User: The target is a helix-turn-helix transcriptional regulator from Actinomycetes.

Target sequence: MSQPHRADSLPSPAADASPRPPERLWRELVGEQLRGIRQSRGDTLRDVADRASVSPQYLSEIERGFKEPSSEILAAIAASLDRTLLDLTTGVADRLEASGASTRGQVSLAA

Starting minibinder sequence: SAEEDVLDFLEYPVSRKSVRRYVDKRAEEGPEAALRVLDLIIRHSEDEEIVRFARYLRRRYRAAAQ

Here is the predicted structure of the unmutated complex.
């Protein structure tokens, strides 16, 4: 490959790796959704954690995306916020679509 | 503890609206619970607007408790 004198780097549409925008982990999106709901309701970590039978520290780690709890625990936390698991997952999907940064579903739906 | 709860609440950026909701929810347990969390918010928040708002709410809860 030659490098022309005035050329920028050879721009390559052949970044042939599959589309890989910066990934946001599902646990991070779930955590953000839970924290947003909790703050909008004015609930403390303690209030929600007590209702869900988890420790406030564990709930905090979930909200920060540091832990990936079972779906049973997620359902209990969602119920403590007056949400179903469906509500929670729908909100996570909405966050992913709104970001547009790292969604395979968005690529699939572009057609 | 109540202090840990408030520190967690303040770790994420808050608005006057979310602060009012947080405090009003504590007030359901009684005005002294609201005053306690307001004192903690004033002590721990690094946001001058939030501190001013918390002092405003505290004055209102103190007046209502007379």
């Amino acid at each position: 490959m030659s490098q022309p004198h005035r050329a920028d780097s050879l721009p390559s549409p052949a970044a042939d790796a599959s589309p890989r925008p910066p990934e946001r982990l599902w646990r991070e999106l779930v955590g953000e959704q839970l924290r947003g709901i909790r703050q909008s309701r004015g609930d403390t970590l303690r209030d929600v954690a007590d209702r869900a039978s988890v420790s406030p520290q564990y709930l905090s780690e979930i909200e920060r995306g540091f832990k990936e709890p079972s779906s049973e625990i997620l359902a209990a936390i969602a119920a403590s916020l007056d949400r179903t698991l469906l509500d929670l997952t729908t909100g996570v999907a909405d966050r992913l679509e709104a970001s547009g940064a790292s969604t395979r579903g968005q690529v699939s739906l572009a057609a | 503890s109540a202090e840990e709860d408030v520190l967690d609440f303040l770790e994420y950026p808050v608005s006057r609206k979310s602060v009012r909701r947080y405090v009003d929810k504590r007030a359901e347990e009684g005005p002294e619970a609201a005053l306690r969390v307001l004192d903690l918010i004033i002590r721990h928040s690094e946001d001058e607007e939030i501190v001013r708002f918390a002092r405003y709410l505290r004055r209102r809860y103190r007046a209502a408790a007379q």

All structures and binding outcomes here come from computation, not from measurement.

What does Phe9Gln + Tyr12Asn do to the starting binder?

Reply: This mutant is predicted to bind worse. It replaces aromatic side chains in helix 1 and the following loop with smaller, polar amides. Neither version has a reliable modelled position on the target, so contacts cannot explain the result, and the effects of the two mutations cannot be separated. The starting design remains the baseline.

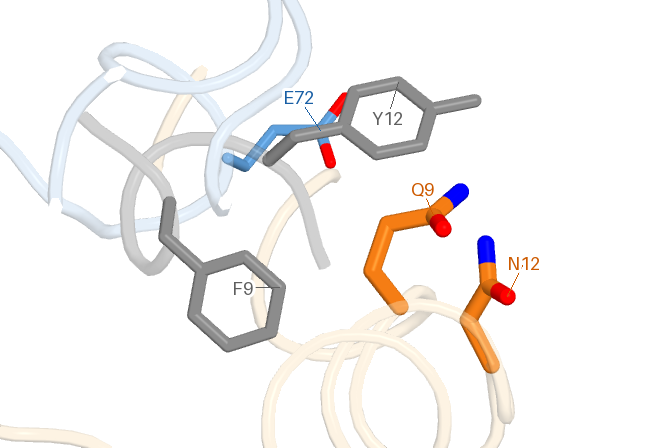
Phe9Gln + Tyr12Asn near target Glu72, with the old binder laid onto the new pose, old side chains in gray, new ones in orange and target residues in blue. The close-ups each come from a single predicted structure, whose polar contacts are dashed; some don't hold up in repeat predictions, and the text doesn't count them.

User: What about Arg21Met, in helix 2?

Reply: Predicted affinity is essentially unchanged. Methionine removes the positive charge while keeping a long, flexible side chain, and the binder's placement stays uncertain. Removing that charge alone appears to offer little, and the mutation is not kept.

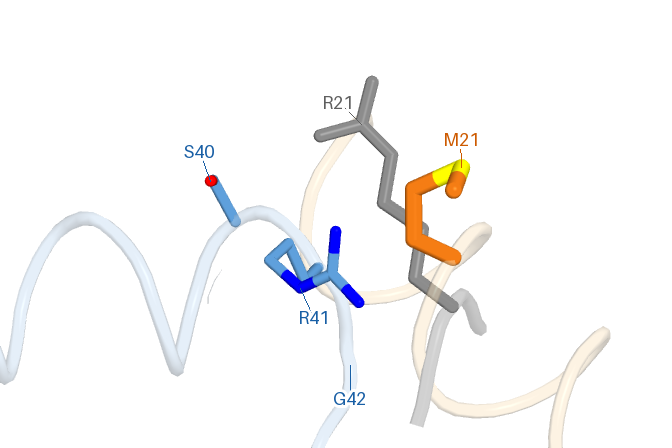
Arg21Met with target Ser40, Arg41 and Gly42.

User: How does Val14Glu + Leu35Tyr compare with the baseline?

Reply: The pair is computed to be unfavorable. It adds a negative charge to the binder's loop and a larger, aromatic side chain to helix 3. With no trustworthy pose before or after, there is no contact to blame, and either mutation could be responsible.

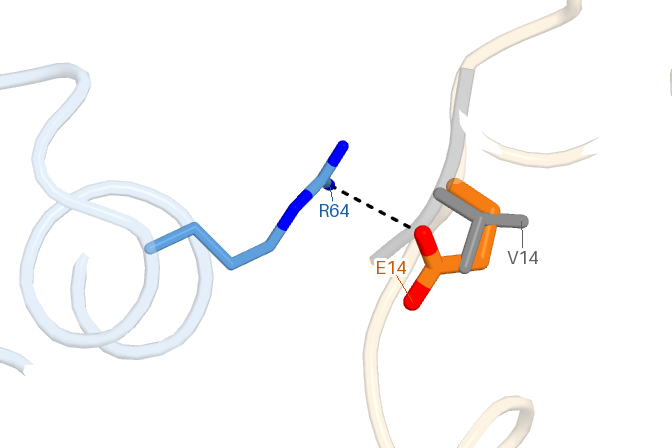
Val14Glu near target Arg64, with the old binder laid onto the new pose.

User: And Pro13Asn, in the same loop?

Reply: This mutant is expected to be a weaker binder. Proline restricts the backbone, so asparagine may leave the loop more flexible and costlier to order. That inference rests on general chemistry, since neither version docks convincingly.

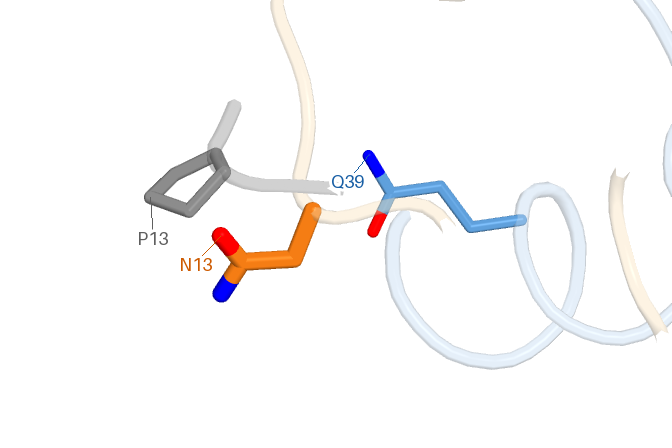
Pro13Asn beside target Gln39.

User: What happens with Arg21Asn?

Reply: Arg21Asn is predicted to improve binding and becomes part of the baseline. The previously uncertain complex now has a defined pose, in which binder Asn21 hydrogen-bonds to the backbone of target Ser40. Methionine also removes the charge but makes no real difference, so the benefit probably comes from a short, polar side chain that can pair with the target's main chain.

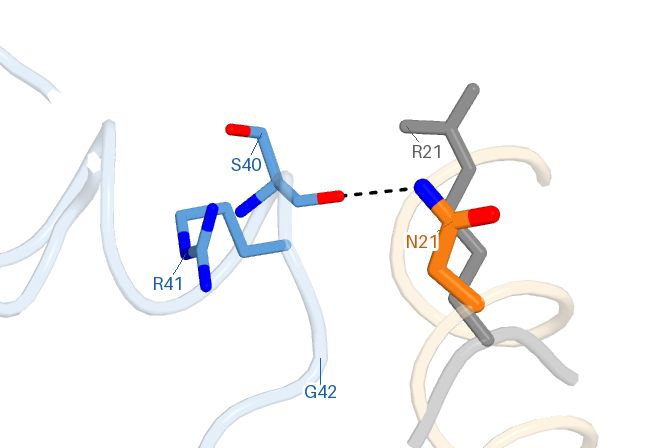
Arg21Asn with target Ser40, Arg41 and Gly42.

User: On that baseline, what does Asp5Leu do?

Reply: Predicted affinity decreases sharply. Asp5, in the binder's first helix, rests against target Thr44 and forms a salt bridge with target Arg46. With leucine, the binder no longer has a dependable pose. A purely hydrocarbon side chain seems poorly suited to this polar patch.

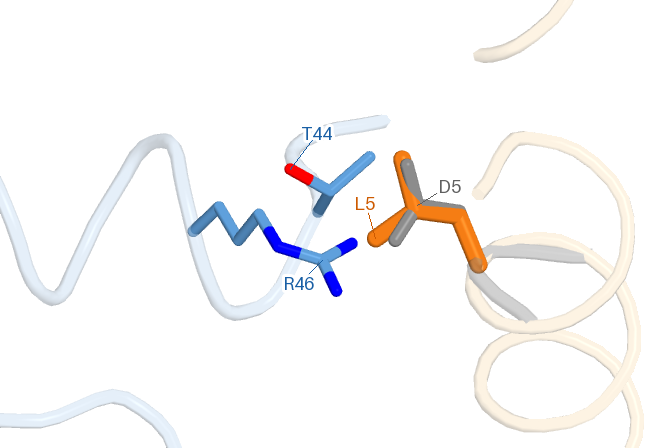
Asp5Leu laid onto the earlier pose, beside target Thr44 and Arg46.

User: How does Arg26His fare?

Reply: It is predicted to bind far worse. From helix 2, binder Arg26 hydrogen-bonds to the backbone of target Gly42 and makes a salt bridge with target Asp47. Histidine is shorter and mostly neutral, so it probably supplies neither the reach nor the charge, and the mutant's placement is unresolved.

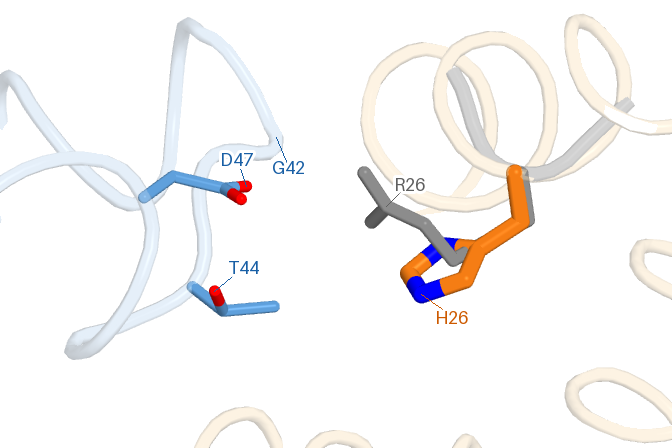
Arg26His laid onto the earlier pose, with target Gly42, Thr44 and Asp47.

User: What is the effect of Asp8Trp, in helix 1?

Reply: The mutation is computed to be strongly unfavorable. Binder Asp8 pairs with the positive charge of target Arg38 and lies against target Leu45. Tryptophan removes the carboxylate and adds a bulky ring system, and either change could explain why no clear binding arrangement remains.

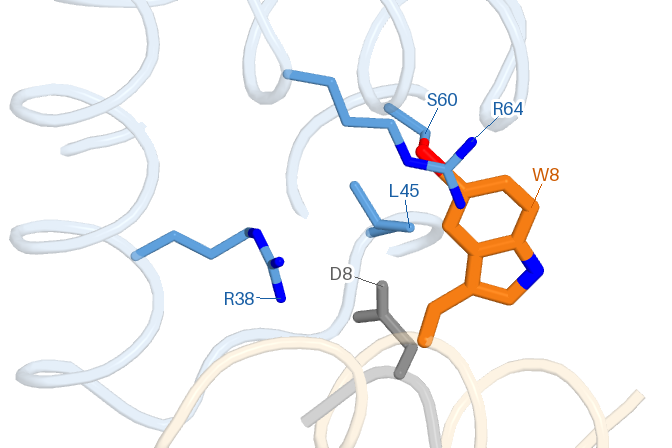
Asp8Trp among target Arg38, Leu45, Ser60 and Arg64.

User: And Asn21Trp?

Reply: This mutant is expected to be a much weaker binder. The defined pose is lost, along with the hydrogen bond from binder Asn21 to the backbone of target Ser40. Arginine, methionine and tryptophan all trail asparagine here, which suggests that the position suits a compact polar group. Asn21 stays.

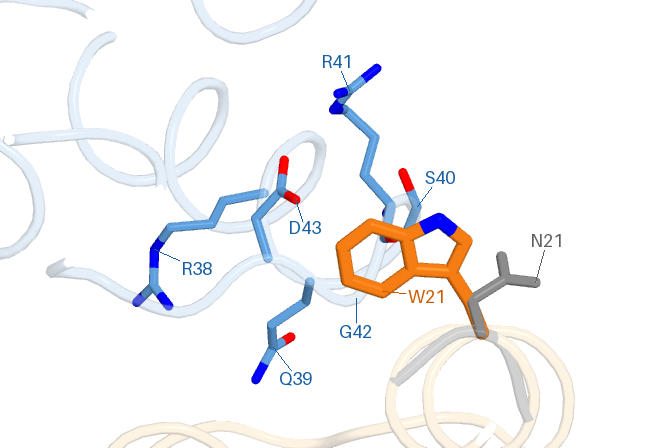
Asn21Trp laid onto the earlier pose, alongside the target stretch from Arg38 to Asp43.

User: What does the charge reversal Glu11Lys do?

Reply: It is predicted to impair binding. Glu11, at the end of the binder's first helix, only grazes target Arg35, whereas the lysine sits near the positive charge of target Arg64. Repulsion from this arginine-rich surface is a likelier cause than the loss of such a marginal contact.

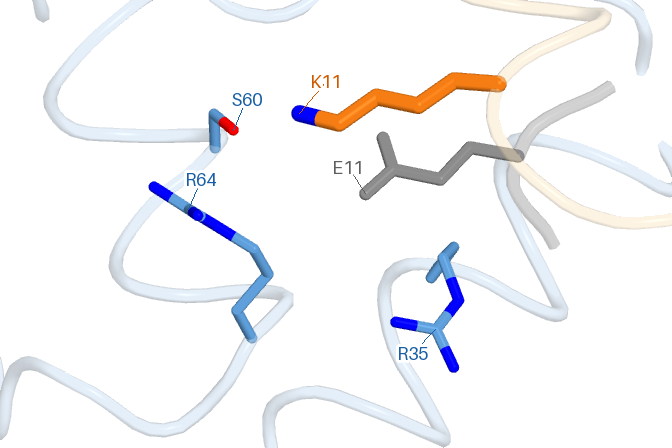
Glu11Lys with target Arg35, Ser60 and Arg64.

User: How about Tyr12Phe?

Reply: Predicted affinity decreases. In the binder's loop, Tyr12 leans on target Arg35 while its backbone hydrogen-bonds to target Gln39. Phenylalanine keeps the arginine contact but loses the hydrogen bond. Because that bond comes from the main chain, removing the hydroxyl presumably acts indirectly, perhaps by changing how the loop sits.

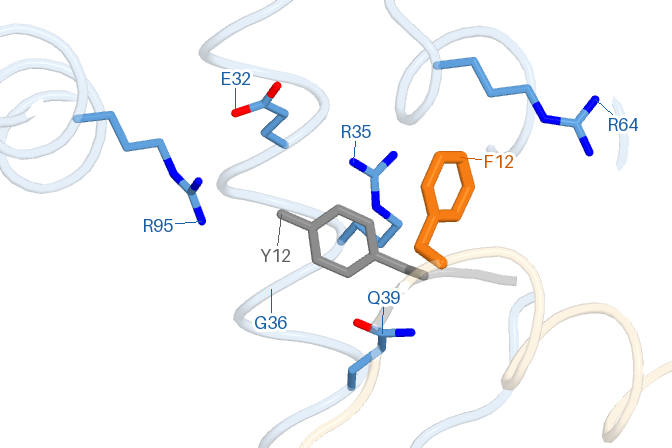
Tyr12Phe with nearby target residues, including Glu32, Arg35 and Gln39.

User: What does Val14Glu do by itself?

Reply: On the current baseline, it is predicted to bind much worse. Binder Val14 makes only a glancing contact with target Gln39, yet the glutamate mutant cannot be placed with any certainty. So light a contact does not explain so large an effect. Adding an acid is evidently no guarantee of a gain, even against a site rich in arginine.

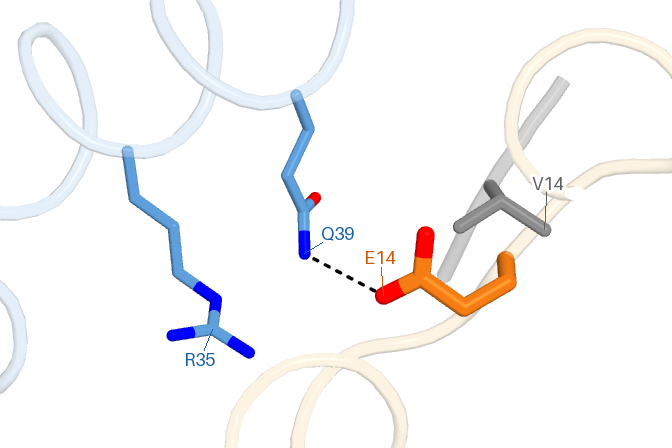
Val14Glu beside target Arg35 and Gln39.

User: And Tyr12Glu?

Reply: This mutant is predicted to bind better, and it becomes the baseline. Binder Glu12 gives up the ring's contact with target Arg35 but keeps the backbone hydrogen bond to target Gln39, which phenylalanine loses. Elsewhere, binder Ser18 comes into contact with target Ser40, and binder Lys25 approaches target Arg51, a potentially repulsive pairing. Glutamate may suit the positive surroundings, although it forms no salt bridge in this pose.

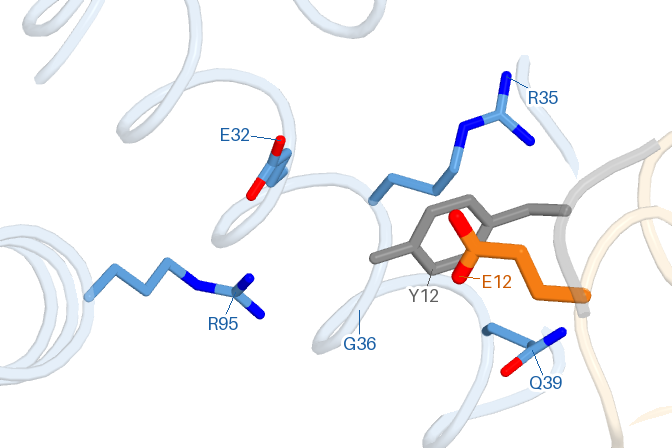
Tyr12Glu with nearby target residues, including Arg35, Gln39 and Arg95.

User: What about Lys25Arg, in helix 2?

Reply: It is computed to be roughly neutral, so the baseline keeps lysine. Both side chains lie against target Asp43, form a salt bridge with it and sit near the like charge of target Arg41. Arginine adds a hydrogen bond to the backbone of that same Arg41 and is no longer close to target Arg51, but these differences bring no clear benefit.

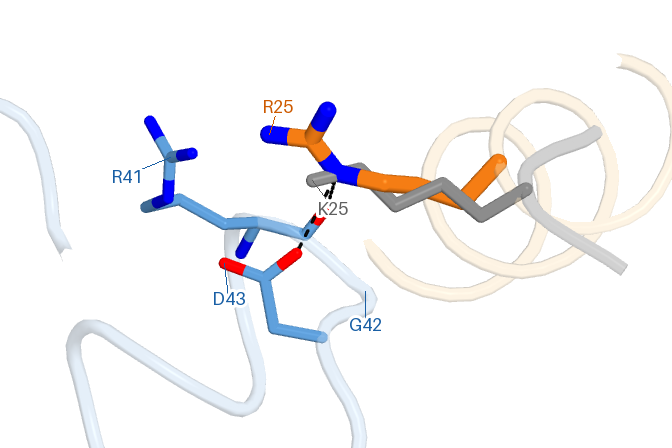
Lys25Arg with target Arg41, Gly42 and Asp43.

User: How does Phe9Thr turn out?

Reply: It is predicted to impair binding severely. Phe9, in the binder's first helix, nestles against target Gln39 and hydrogen-bonds to it through its own backbone. With threonine, no convincing pose emerges. The small, beta-branched residue may cover too little surface or unsettle the helix.

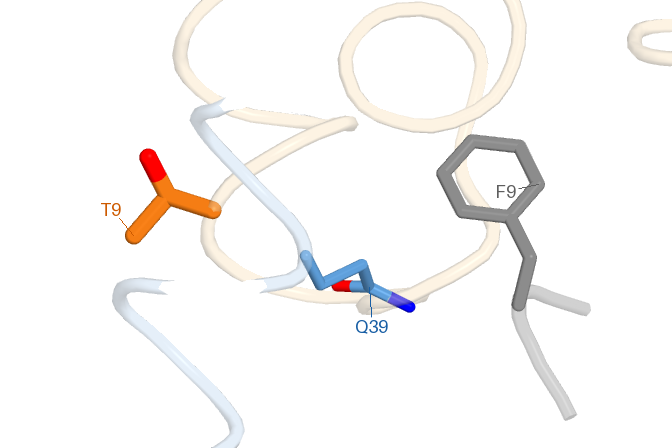
Phe9Thr laid onto the earlier pose, next to target Gln39.

User: What happens with Asp5His + Asp24Glu?

Reply: Predicted affinity increases, and both mutations enter the baseline. Binder Asp5 touches target Thr44 and pairs with target Arg46, whereas His5 lies against target Asp47 and hydrogen-bonds to it. Position 24, in the binder's second helix, has no lasting target contact with either side chain.

The pose also shifts. Binder Asp8 trades its salt bridges with target Arg35 and Arg38 for one with target Arg46, and binder Glu12 takes over the vacated arginines. Binder Phe9 loses its backbone hydrogen bond to target Gln39. This rematching of charges may underlie the gain, but neither mutation is tested alone, so the credit belongs to the pair.

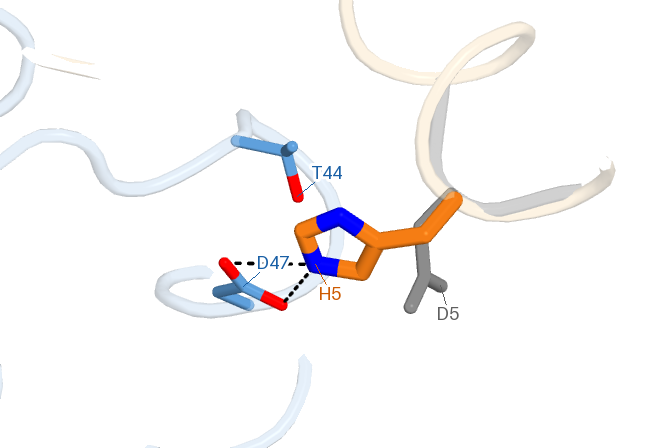
Asp5His near target Thr44 and Asp47, with the old binder laid onto the new pose.

User: What does His5Phe + Ser18Val do from there?

Reply: This mutant is expected to be a far weaker binder. In the baseline, binder His5 bonds to target Asp47, and binder Ser18, in helix 2, touches target Gln39. With both made hydrophobic, the docking becomes indeterminate. Phenylalanine cannot replace histidine's hydrogen bond, which fits the poor result for leucine at that position, although the valine may also contribute.

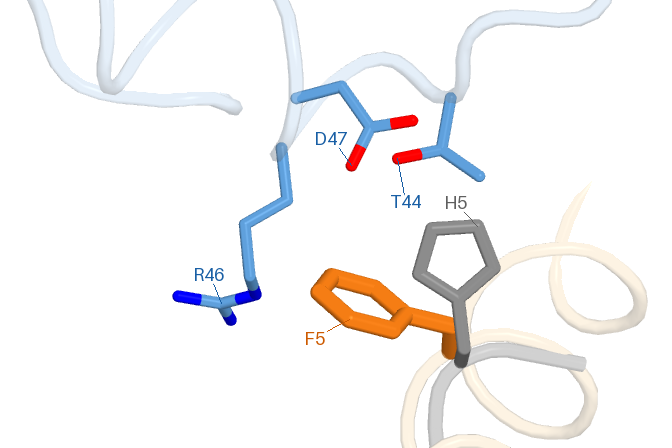
His5Phe laid onto the earlier pose, with target Thr44, Arg46 and Asp47.

User: And Ser18Thr?

Reply: Predicted affinity stays about the same, and the baseline retains serine. Threonine meets target Gln39 as serine does, while binder Asn21 loses the hydrogen bond it now makes to that glutamine's backbone. An extra methyl group seems tolerable here, and that particular bond appears dispensable in this setting.

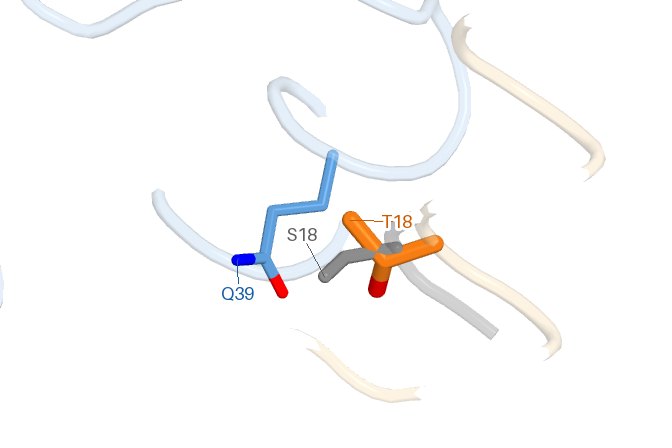
Ser18Thr beside target Gln39.

User: Which design ranks highest overall?

Reply: The best of the series carries Asp5His + Tyr12Glu + Arg21Asn + Asp24Glu. It is predicted to bind far better than the starting design, and its interface is modelled with confidence.

Its sequence is: SAEEHVLDFLEEPVSRKSVRNYVEKRAEEGPEAALRVLDLIIRHSEDEEIVRFARYLRRRYRAAAQ

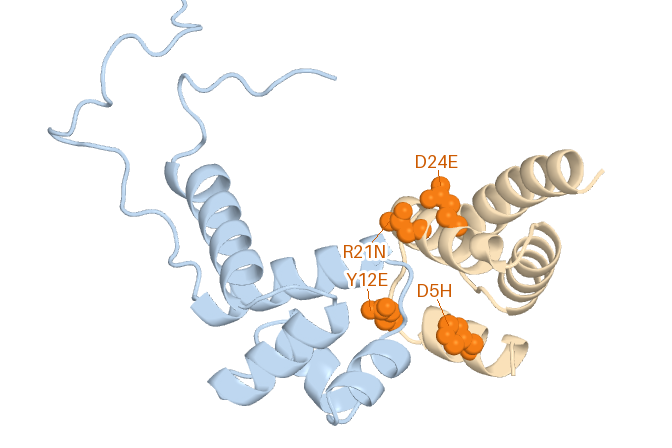
The whole final complex, with the target in pale blue, the binder in pale orange and the side chains that differ from the start as orange spheres.

User: What does this target want from a binder?

Reply: The predictions favor a largely polar face with carefully placed acids. Binder Asp8 pairs with target Arg46, and binder Glu12 bridges to target Arg35 and Arg38 and touches target Leu45, despite the nearby negative charge of target Glu63. Binder position 5 appears to need a hydrogen-bonding side chain, with histidine engaging target Asp47. In the binder's loop, the backbone of Pro13 bonds to target Arg35.

On the binder's second helix, the predictions favor a compact amide at position 21, against target Gln39 and Ser40, and a long arginine at position 26, reaching the backbone of target Gly42. Serine or threonine serves at position 18. Binder Tyr22 rests on target Thr44, though no mutant probes it.

The predictions disfavor leucine at binder position 5, tryptophan at 8 or 21, lysine at 11, phenylalanine at 12 and glutamate at 14. They also favor keeping binder Phe9, Pro13 and Arg26. An acid is computed to be favorable at position 12 and strongly unfavorable at position 14, so negative charge seems best placed where it can meet the target's arginines.